The target is an Hsp20/alpha crystallin family protein from a Hydrogenedentes bacterium.

Target sequence: MTACAPQVATRYLIPRVNVVDEAERVVIEAELPGVAKADLSLEVKDGELTLVGKRANATREGHYIMRERAFADYRRVFALSNAIDPTRIEAEMKDGLLTVTLHKTDRVKPRKINVN

Starting antibody Fv, numbered sequentially along each chain: VH: QVQLVQSGGEVKKPGASVKVSCKASGYTFTDSYISWVRQAPGQGLEWMGWINPRGGRTNYEQKFQGRVTMTTDTSTGTAYMELRSLTSDDTAVYYCARNLSFIGLASPGGVFAVWGQGTTVTVSS VL: DIQLTQSPDSLAVSLGERATINCKSSQSLDYYSNYNDFLAWYQQKPGQPPKLLIYWASKRHSGVPDRFSGSGSGTDFTLTISSLQAEDVAVYYCQQSFDETATFGGGTKVDIK

Here is the predicted structure of the unmutated complex.
């Protein structure tokens, strides 16, 4: 008998994403409505890309009679293959759309063989 | 060839612990997550969790949180799953599995391309 | 948590005929790139570990015969065996990999009628 006490789990929303795999890069487009650039965290560690977006709470005077929309932060984790160069990752946030560009390493890119 | 070779079957009493090993070969061990999946007699597949050999980050299914510990030894290319406080409900075949590798990115939950042969754990008084 | 419901629980199909297995997800597994969804299919024969057949809903894993195909998107997915052979008698599982977890369906046993 060693059951641990239940812990309250933080609930996250999983952002909708669009992922495009190109010859030399992978592009992620993540929808993060209600997330300002300053509230966005992107981290690459141990072959993982972790995206966290804190949503601004919409503060309204009064009390909610009914609330159908959940308030939660966004979180999504992607495993990165060894084909991704973790030092060449770029991100841009515009109008609630996050675009992350993951450049592939030279090891997996086609290379031209010169004939002299 | 990619292979996952697991430790032999074990018989345990209720309240004991079991630690199953999974020796990986034929690929760079730190390139893929290792998942653990069990199957009770006559039942379906039940995912227990995964470990990322890079850095040791784990994610356990809620049912096993607090009872399971997954670790790796990167010098030997071996993954371990320890399940504590065993009951008869833990009688099952335990599998390790390697996530499918592909160029680009994936979700950590993964797709299990290579499986170990399974380790039967029997819990009886 | 994402739940997967398989139907039917068991299926008997004549040799050479089509077998169809369904998997329904409690939430969308959509992954817009190339319109692939995070849904995989496995075959398991008695006494053996599972074998990967299909990933991303419709992509056949290396070495899997052409008679196995996957289709569907969003919440509704199908594994089709176009011409059942004796070696296809097994239990089939769907599995989601949309988030940081993995969830298996309950399985569908396929037998020869």
């Amino acid at each position: 008998m060693t059951a641990c006490a239940p812990q309250v789990a933080t609930r996250y929303l999983i952002p909708r994403v669009n992922v495009v795999d190109e010859a030399e890069r992978v592009v992620i487009e993540a929808e993060l409505p209600g997330v300002a650039k300053a509230d966005l965290s992107l981290e690459v560690k141990d072959g993982e890309l972790t995206l966290v977006g804190k949503r601004a709470n919409a503060t309204r005077e009064g009390h909610y009679i009914m609330r159908e929309r959940a308030f939660a932060d966004y979180r999504r984790v992607f495993a990165l293959s060894n084909a991704i160069d973790p030092t060449r990752i770029e991100a841009e946030m515009k109008d609630g759309l996050l675009t992350v560009t993951l450049h592939k390493t030279d090891r997996v890119k086609p290379r031209k063989i010169n004939v002299n | 060839q990619v292979q996952l070779v697991q430790s032999g079957g074990e018989v345990k009493k209720p309240g004991a612990s079991v630690k199953v090993s999974c020796k990986a070969s034929g690929y760079t061990f730190t390139d893929s997550y290792i998942s653990w999946v069990r199957q009770a007699p006559g039942q379906g597949l039940e995912w227990m969790g995964w470990i990322n050999p890079r850095g040791g980050r784990t994610n356990y299914e809620q049912k096993f949180q607090g009872r399971v510990t997954m670790t790796t030894d990167t010098s030997t290319g071996t993954a371990y799953m320890e399940l504590r406080s065993l009951t008869s409900d833990d009688t099952a075949v335990y599998y390790c599995a390697r996530n499918l590798s592909f160029i680009g990115l994936a979700s950590p939950g993964g797709v299990f391309a290579v499986w170990g042969q399974g380790t039967t754990v029997t819990v009886s008084s | 948590d994402i739940q997967l419901t398989q139907s039917p629980d068991s299926l008997a199909v004549s040799l050479g005929e089509r077998a169809t297995i369904n998997c329904k997800s409690s939430q969308s597994l959509d992954y817009y790139s190339n319109y692939n969804d995070f849904l995989a299919w496995y075959q398991q024969k008695p006494g053996q570990p599972p074998k990967l057949l299909i990933y991303w809903a419709s992509k056949r894993h290396s070495g899997v015969p052409d008679r196995f195909s996957g289709s569907g998107s969003g919440t509704d997915f199908t594994l089709t065996i176009s011409s059942l052979q004796a070696e296809d008698v097994a239990v089939y599982y769907c599995q989601q990999s949309f988030d940081e977890t993995a969830t298996f369906g309950g399985g569908t046993k396929v037998d020869i009628k």

Every structure, and every gain, loss or tie in binding, is computed rather than measured.

## Variant 1

The first changes are heavy p.Asp31Leu/p.Ala106Ser and light p.Phe98Ile. Heavy Asp31 hydrogen-bonds to target Asn82, heavy Ala106 pairs backbones with target Ala79, and light Phe98 contacts target Ile14 and Arg76. Given these changes, the variant is expected to equal the starting design. The backbone pairing survives, since it needs no particular side chain, and new contacts from light Tyr31 and Tyr32 may offset losses.

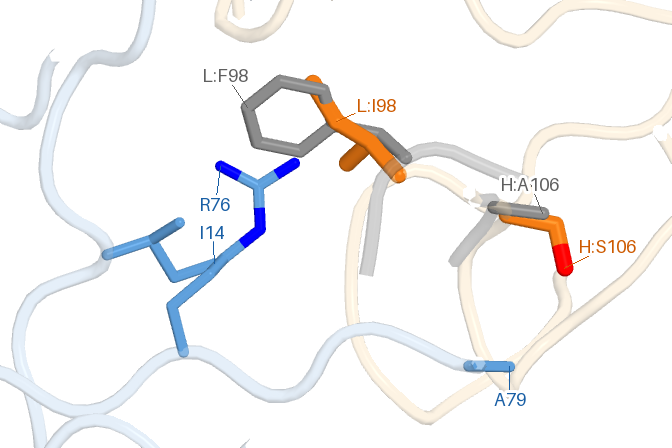
Heavy p.Ala106Ser and light p.Phe98Ile near target Ile14, Arg76 and Ala79, with old side chains gray, new ones orange and target residues blue. Here and below, any dashes link polar atoms that lie close in one sampled model; the text follows the consensus of the predictions, so the two can differ.

## Variant 2

Heavy p.Asn52Trp and light p.Phe98Leu replace an asparagine bonded to target Asp46 and Glu48 and the phenylalanine against target Ile14 and Arg76. Predicted binding is tighter, and this becomes the current lead. In a shifted pose, heavy Trp52 keeps the bond to Asp46's backbone and covers target Gly47, Glu48 and Ala79, while light Leu98 retains Ile14. The broad indole plausibly helps, though neither change is tested alone.

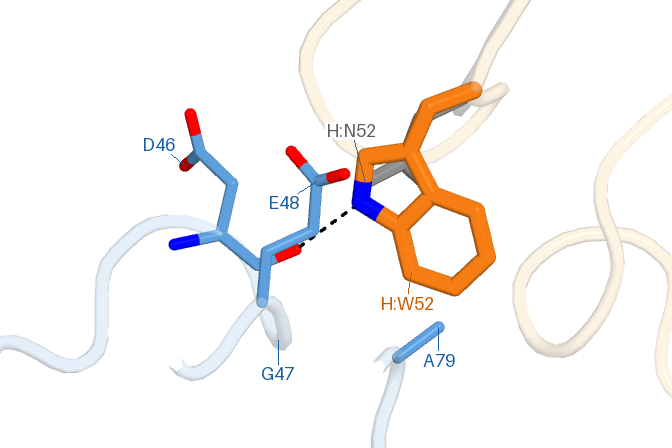
Heavy p.Asn52Trp beside target Asp46, Gly47, Glu48 and Ala79.

## Variant 3

Heavy p.Ala106Ile/p.Pro108Val alters the CDR-H3 residues that meet target Ala79 and Val77. Afterward, computed affinity is about the same. The pose moves, and heavy Ile106 reaches target Ile28, Phe78 and Leu80 but gives up its backbone pairing. Added hydrophobic packing may simply balance what is lost.

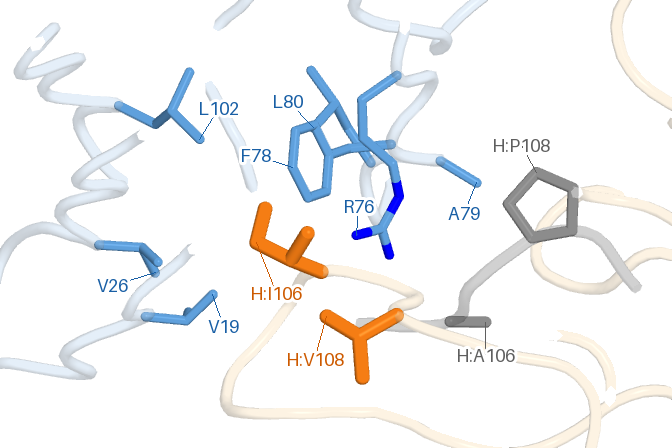
Heavy p.Ala106Ile/p.Pro108Val near target Arg76, Phe78 and Leu80, with the old binder overlaid on the new pose.

## Variant 4

Heavy p.Tyr33Ile comes with light p.Tyr35Trp. The heavy tyrosine hydrogen-bonds to target Glu48 and rests on Ala79; the light one lies against target Val19. The variant is modelled as a severely compromised binder. Heavy Ile33, lacking a hydroxyl, keeps only Ala79, and light Trp35 finds no stable partner. Either loss could be responsible.

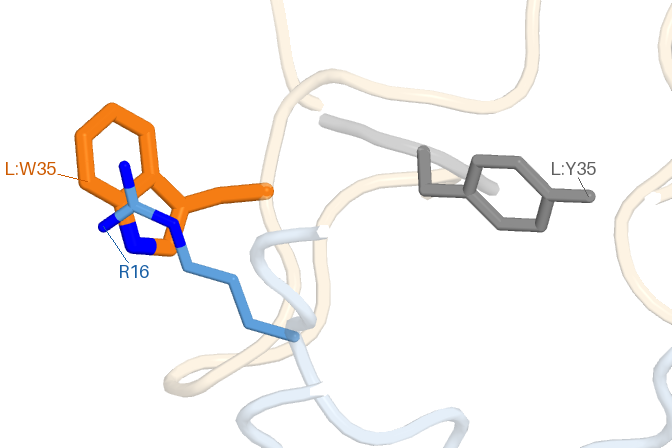
Light p.Tyr35Trp near target Arg16, with the old binder overlaid on the new pose.

## Variant 5

Heavy p.Asp31Asn/p.Ile103Gly and light p.Asp30Ser change residues that respectively contact target Ser81 and Asn82, lean on Asp21, and graze Arg16. As a result, predicted affinity is lost. Heavy Asn31 adds a hydrogen bond to target Asn82, while heavy Gly103 has little left to pack with. The contacts do not single out a cause.

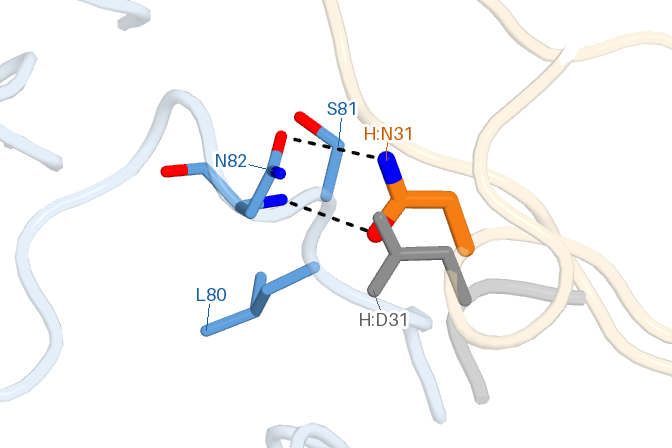
Heavy p.Asp31Asn beside target Leu80, Ser81 and Asn82.

## Variant 6

Heavy p.Trp52Ala/p.Pro108Val replaces the indole spanning target Asp46 to Glu48 and the proline on target Val77. This variant is expected to fall far short of the current lead. Heavy Val108 still meets Val77, but heavy Ala52 merely brushes Glu48. Losing both packing and a hydrogen bond at heavy 52 is the likelier cause.

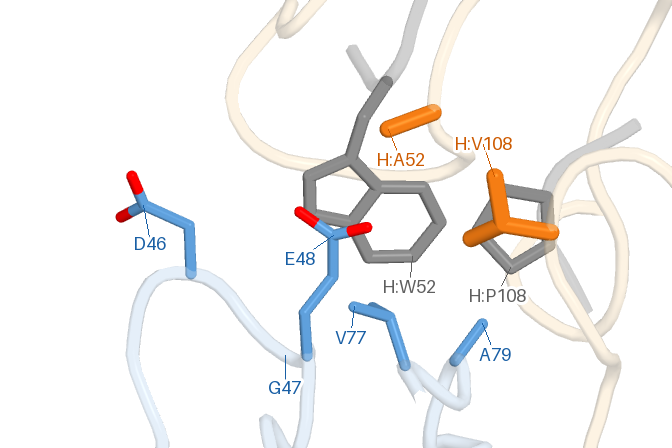
Heavy p.Trp52Ala/p.Pro108Val near target Asp46, Glu48 and Val77.

## Variant 7

Heavy p.Trp52Asn/p.Ile103Gly/p.Leu105Ala joins light p.Ser33Asn. Besides the indole and the isoleucine on target Asp21, this removes a leucine against target Val19, Ile28 and Phe78 and a serine bonded to target Val17. Predicted binding is on par with the current lead. Heavy Ala105 makes only faint contacts, but the pose shifts and new bonds to target Arg76 may compensate. Unlike alanine, heavy Asn52 still bonds to target Asp46 and Glu48.

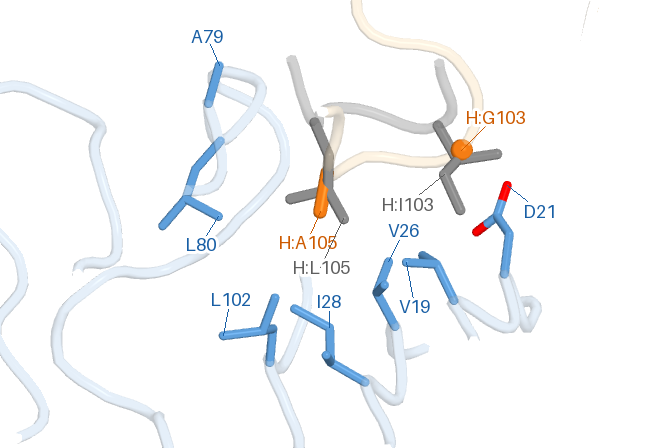
Heavy p.Leu105Ala/p.Ile103Gly near target Val19, Asp21, Val26 and Ile28.

## Variant 8

Heavy p.Tyr33Glu/p.Arg57Ser and light p.Leu98Ala replace a hydrogen bond and a salt bridge to target Glu48, along with packing on target Ile14. After these changes, computed affinity is far lower. No reliable pose emerges, so new contacts cannot be assigned. Placing a carboxylate near Glu48 while removing a positive charge could cause repulsion.

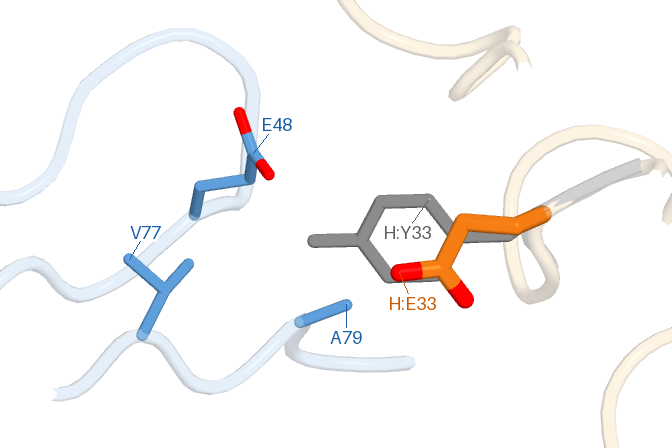
Heavy p.Tyr33Glu near target Glu48, Val77 and Ala79, with the variant overlaid on the earlier pose.

## Variant 9

In heavy p.Phe102Tyr/p.Ile103Gly/p.Ala106Ile, the outgoing phenylalanine has no lasting contact, the isoleucine touches target Asp21, and the alanine pairs with target Ala79. The variant is modelled as an improved binder and becomes the current lead. Heavy Tyr102 reaches target Val19 and Asp21. Heavy Ile106 packs against target Ala79 and Ser81 and, unlike in variant 3, keeps the backbone pairing. The combination probably matters, since heavy Gly103 and Ile106 have each appeared without a gain.

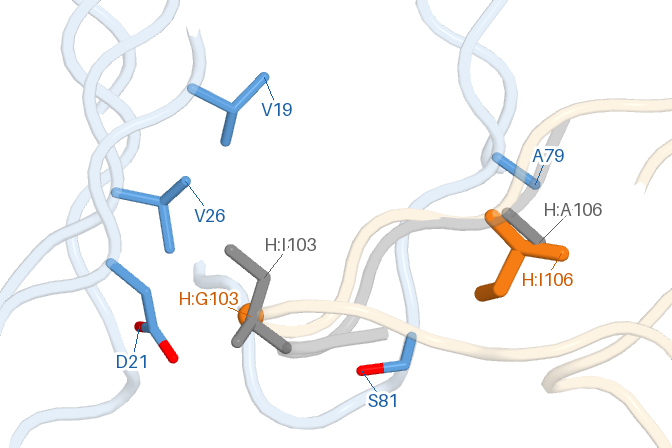
Heavy p.Ala106Ile/p.Ile103Gly near target Asp21, Ala79 and Ser81.

## Variant 10

Heavy p.Asp31Asn/p.Arg57Ser/p.Ser107Met accompanies light p.Leu29Phe. The old heavy residues bond to target Asn82, Glu48 and Arg76 respectively, and the light leucine has no regular partner. Predicted affinity is gained, making this the current lead. Heavy Asn31 preserves its contacts, heavy Ser57 hydrogen-bonds to target Glu48, and heavy Met107 settles against target Phe78. The pose shifts, bringing light Tyr35 and Asn36 onto target Asn18. New packing and relief of repulsion between heavy Arg57 and target Arg75 may both contribute.

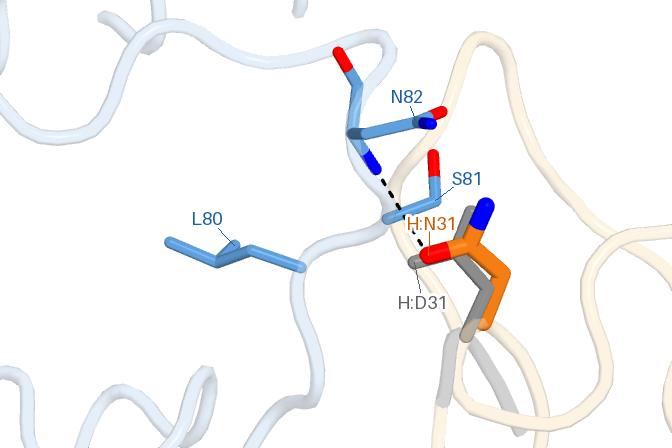
Heavy p.Asp31Asn alongside target Leu80, Ser81 and Asn82.

## Variant 11

Heavy p.Arg54Tyr/p.Gly103Leu is combined with light p.Asp30Ser/p.Leu98Ile. The arginine lies on target Asp46 and Gly47, and the aspartate skims target Arg16; the glycine and leucine bond through their backbones to target Asp21 and Arg76. The variant is expected to fall well below the current lead. Both backbone bonds vanish, as do light-chain contacts with target Asn18. Heavy Leu103 packs on target Asp21 and Val26, but its bulk may displace the loop.

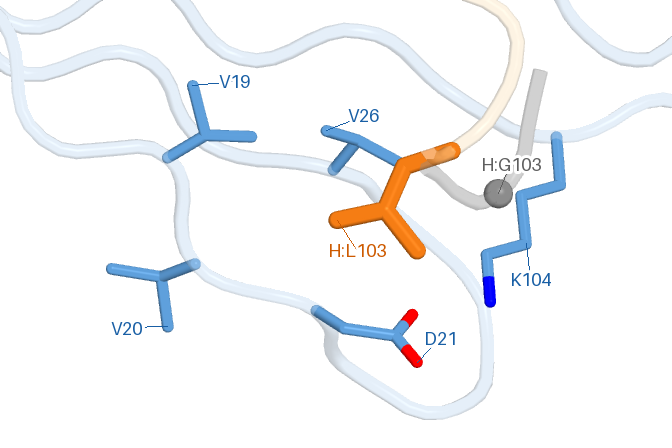
Heavy p.Gly103Leu near target Val19, Asp21 and Val26.

## Variant 12

Heavy p.Tyr102Lys and light p.Asn36Gly replace a tyrosine now only skirting target Val19, Asp21 and Val26 and an asparagine bonded to target Asn18 and Val19. Predicted binding is looser than the current lead's. Neither new residue holds a contact, and heavy Asn31 loses its bonds to target Asn82. The light asparagine may help anchor the pose.

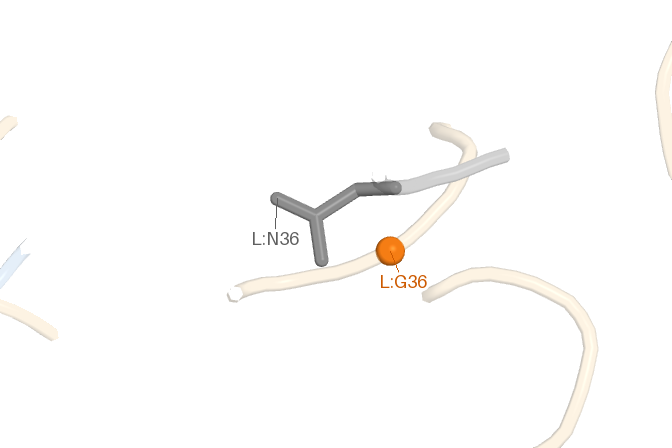
Light p.Asn36Gly, with the old binder overlaid on the new pose and no target residue close enough to draw.

## Variant 13

Heavy p.Asn31Asp/p.Gly103Ile/p.Ile106Ala/p.Met107Ser restores starting residues at positions contacting target Asn82, Asp21, Ala79 and Phe78, respectively. After these reversions, computed affinity is much lower. The bonds to Asn82 and Asp21 disappear, side-chain packing at heavy 106 and 107 fades, and the pose shifts. The replaced residues probably work together.

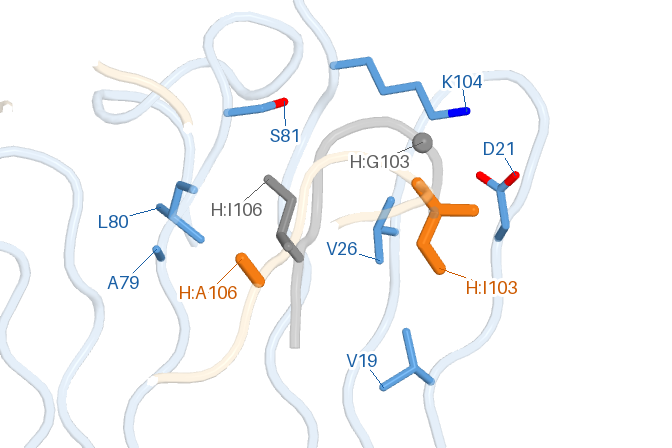
Heavy p.Ile106Ala/p.Gly103Ile near target Asp21, Ala79 and Ser81.

## Variant 14

Heavy p.Tyr102His/p.Pro108Met comes with light p.Phe29Trp/p.Ser97Tyr. The proline rests on target Val77, while the others lightly touch the target near Asp21, Arg16 and Arg76. The variant is modelled as a badly compromised binder. Heavy Met108 adds contact with target Glu48, but neither new light-chain ring engages, and heavy Gly104 loses a bond to target Ser81. These modest differences do not explain so large a drop.

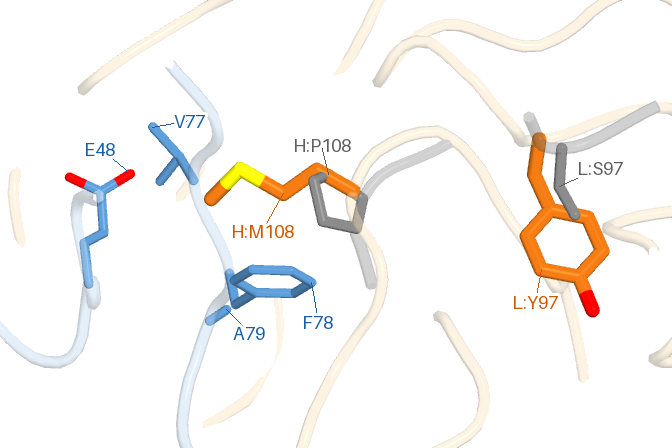
Heavy p.Pro108Met and light p.Ser97Tyr near target Glu48, Val77 and Phe78.

## Variant 15

Heavy p.Leu105Asp joins light p.Phe29Tyr/p.Leu98Phe. The heavy leucine nestles among target Val19, Val26, Ile28 and Phe78, while the light residues graze target Arg16 and bond to Arg76. As a result, much predicted affinity is lost. Heavy Asp105 turns to target Ser81, and both light residues disengage. Burying a charge is costly, which may explain why this patch accepts alanine in variant 7 but is abandoned by aspartate.

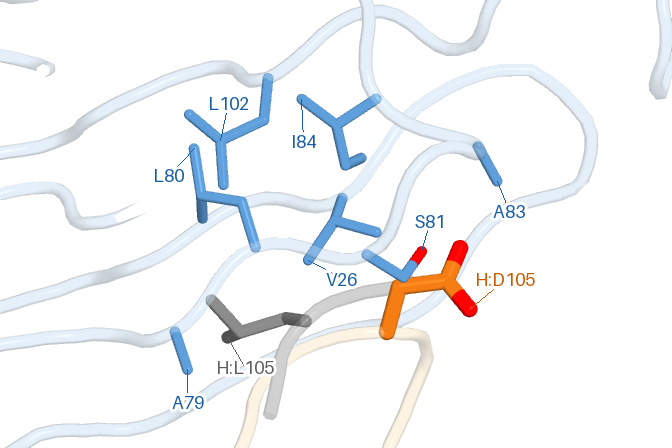
Heavy p.Leu105Asp near target Val26, Leu80 and Ser81.

## What the predictions favor

The best design is variant 10, which carries forward the changes of variants 2 and 9 and is predicted to bind far better than the start.

Final sequence: VH: QVQLVQSGGEVKKPGASVKVSCKASGYTFTNSYISWVRQAPGQGLEWMGWIWPRGGSTNYEQKFQGRVTMTTDTSTGTAYMELRSLTSDDTAVYYCARNLSYGGLIMPGGVFAVWGQGTTVTVSS VL: DIQLTQSPDSLAVSLGERATINCKSSQSFDYYSNYNDFLAWYQQKPGQPPKLLIYWASKRHSGVPDRFSGSGSGTDFTLTISSLQAEDVAVYYCQQSLDETATFGGGTKVDIK

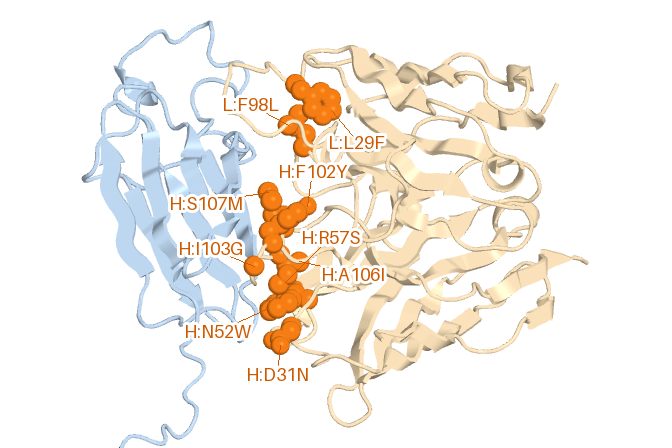
The final complex, with the target pale blue, the binder pale orange and side chains differing from the start as orange spheres.

The predictions favor a CDR-H3 that bonds through its backbone to target Ala79 and Ser81 and presents nonpolar side chains. Heavy Leu105 covers the target's Val19, Val26, Ile28 and Phe78 patch, supported by heavy Ile106, Met107 and Pro108. Once these are in place, glycine appears to suit heavy 103.

Around target Asp46 to Glu48, they favor hydrogen-bonding side chains: tryptophan at heavy 52, though asparagine can serve, and serine at heavy 57, with tyrosine retained at heavy 33. Heavy Asn31 holds target Asn82, light Tyr35 and Asn36 hold target Asn18, and light Leu98 bonds to target Arg76.

The predictions argue against a charge at heavy 105, an acid near target Glu48, alanine at heavy 52, glycine at light 36, and renewed bulk at heavy 103. Because every variant combines changes, each of these preferences remains an inference.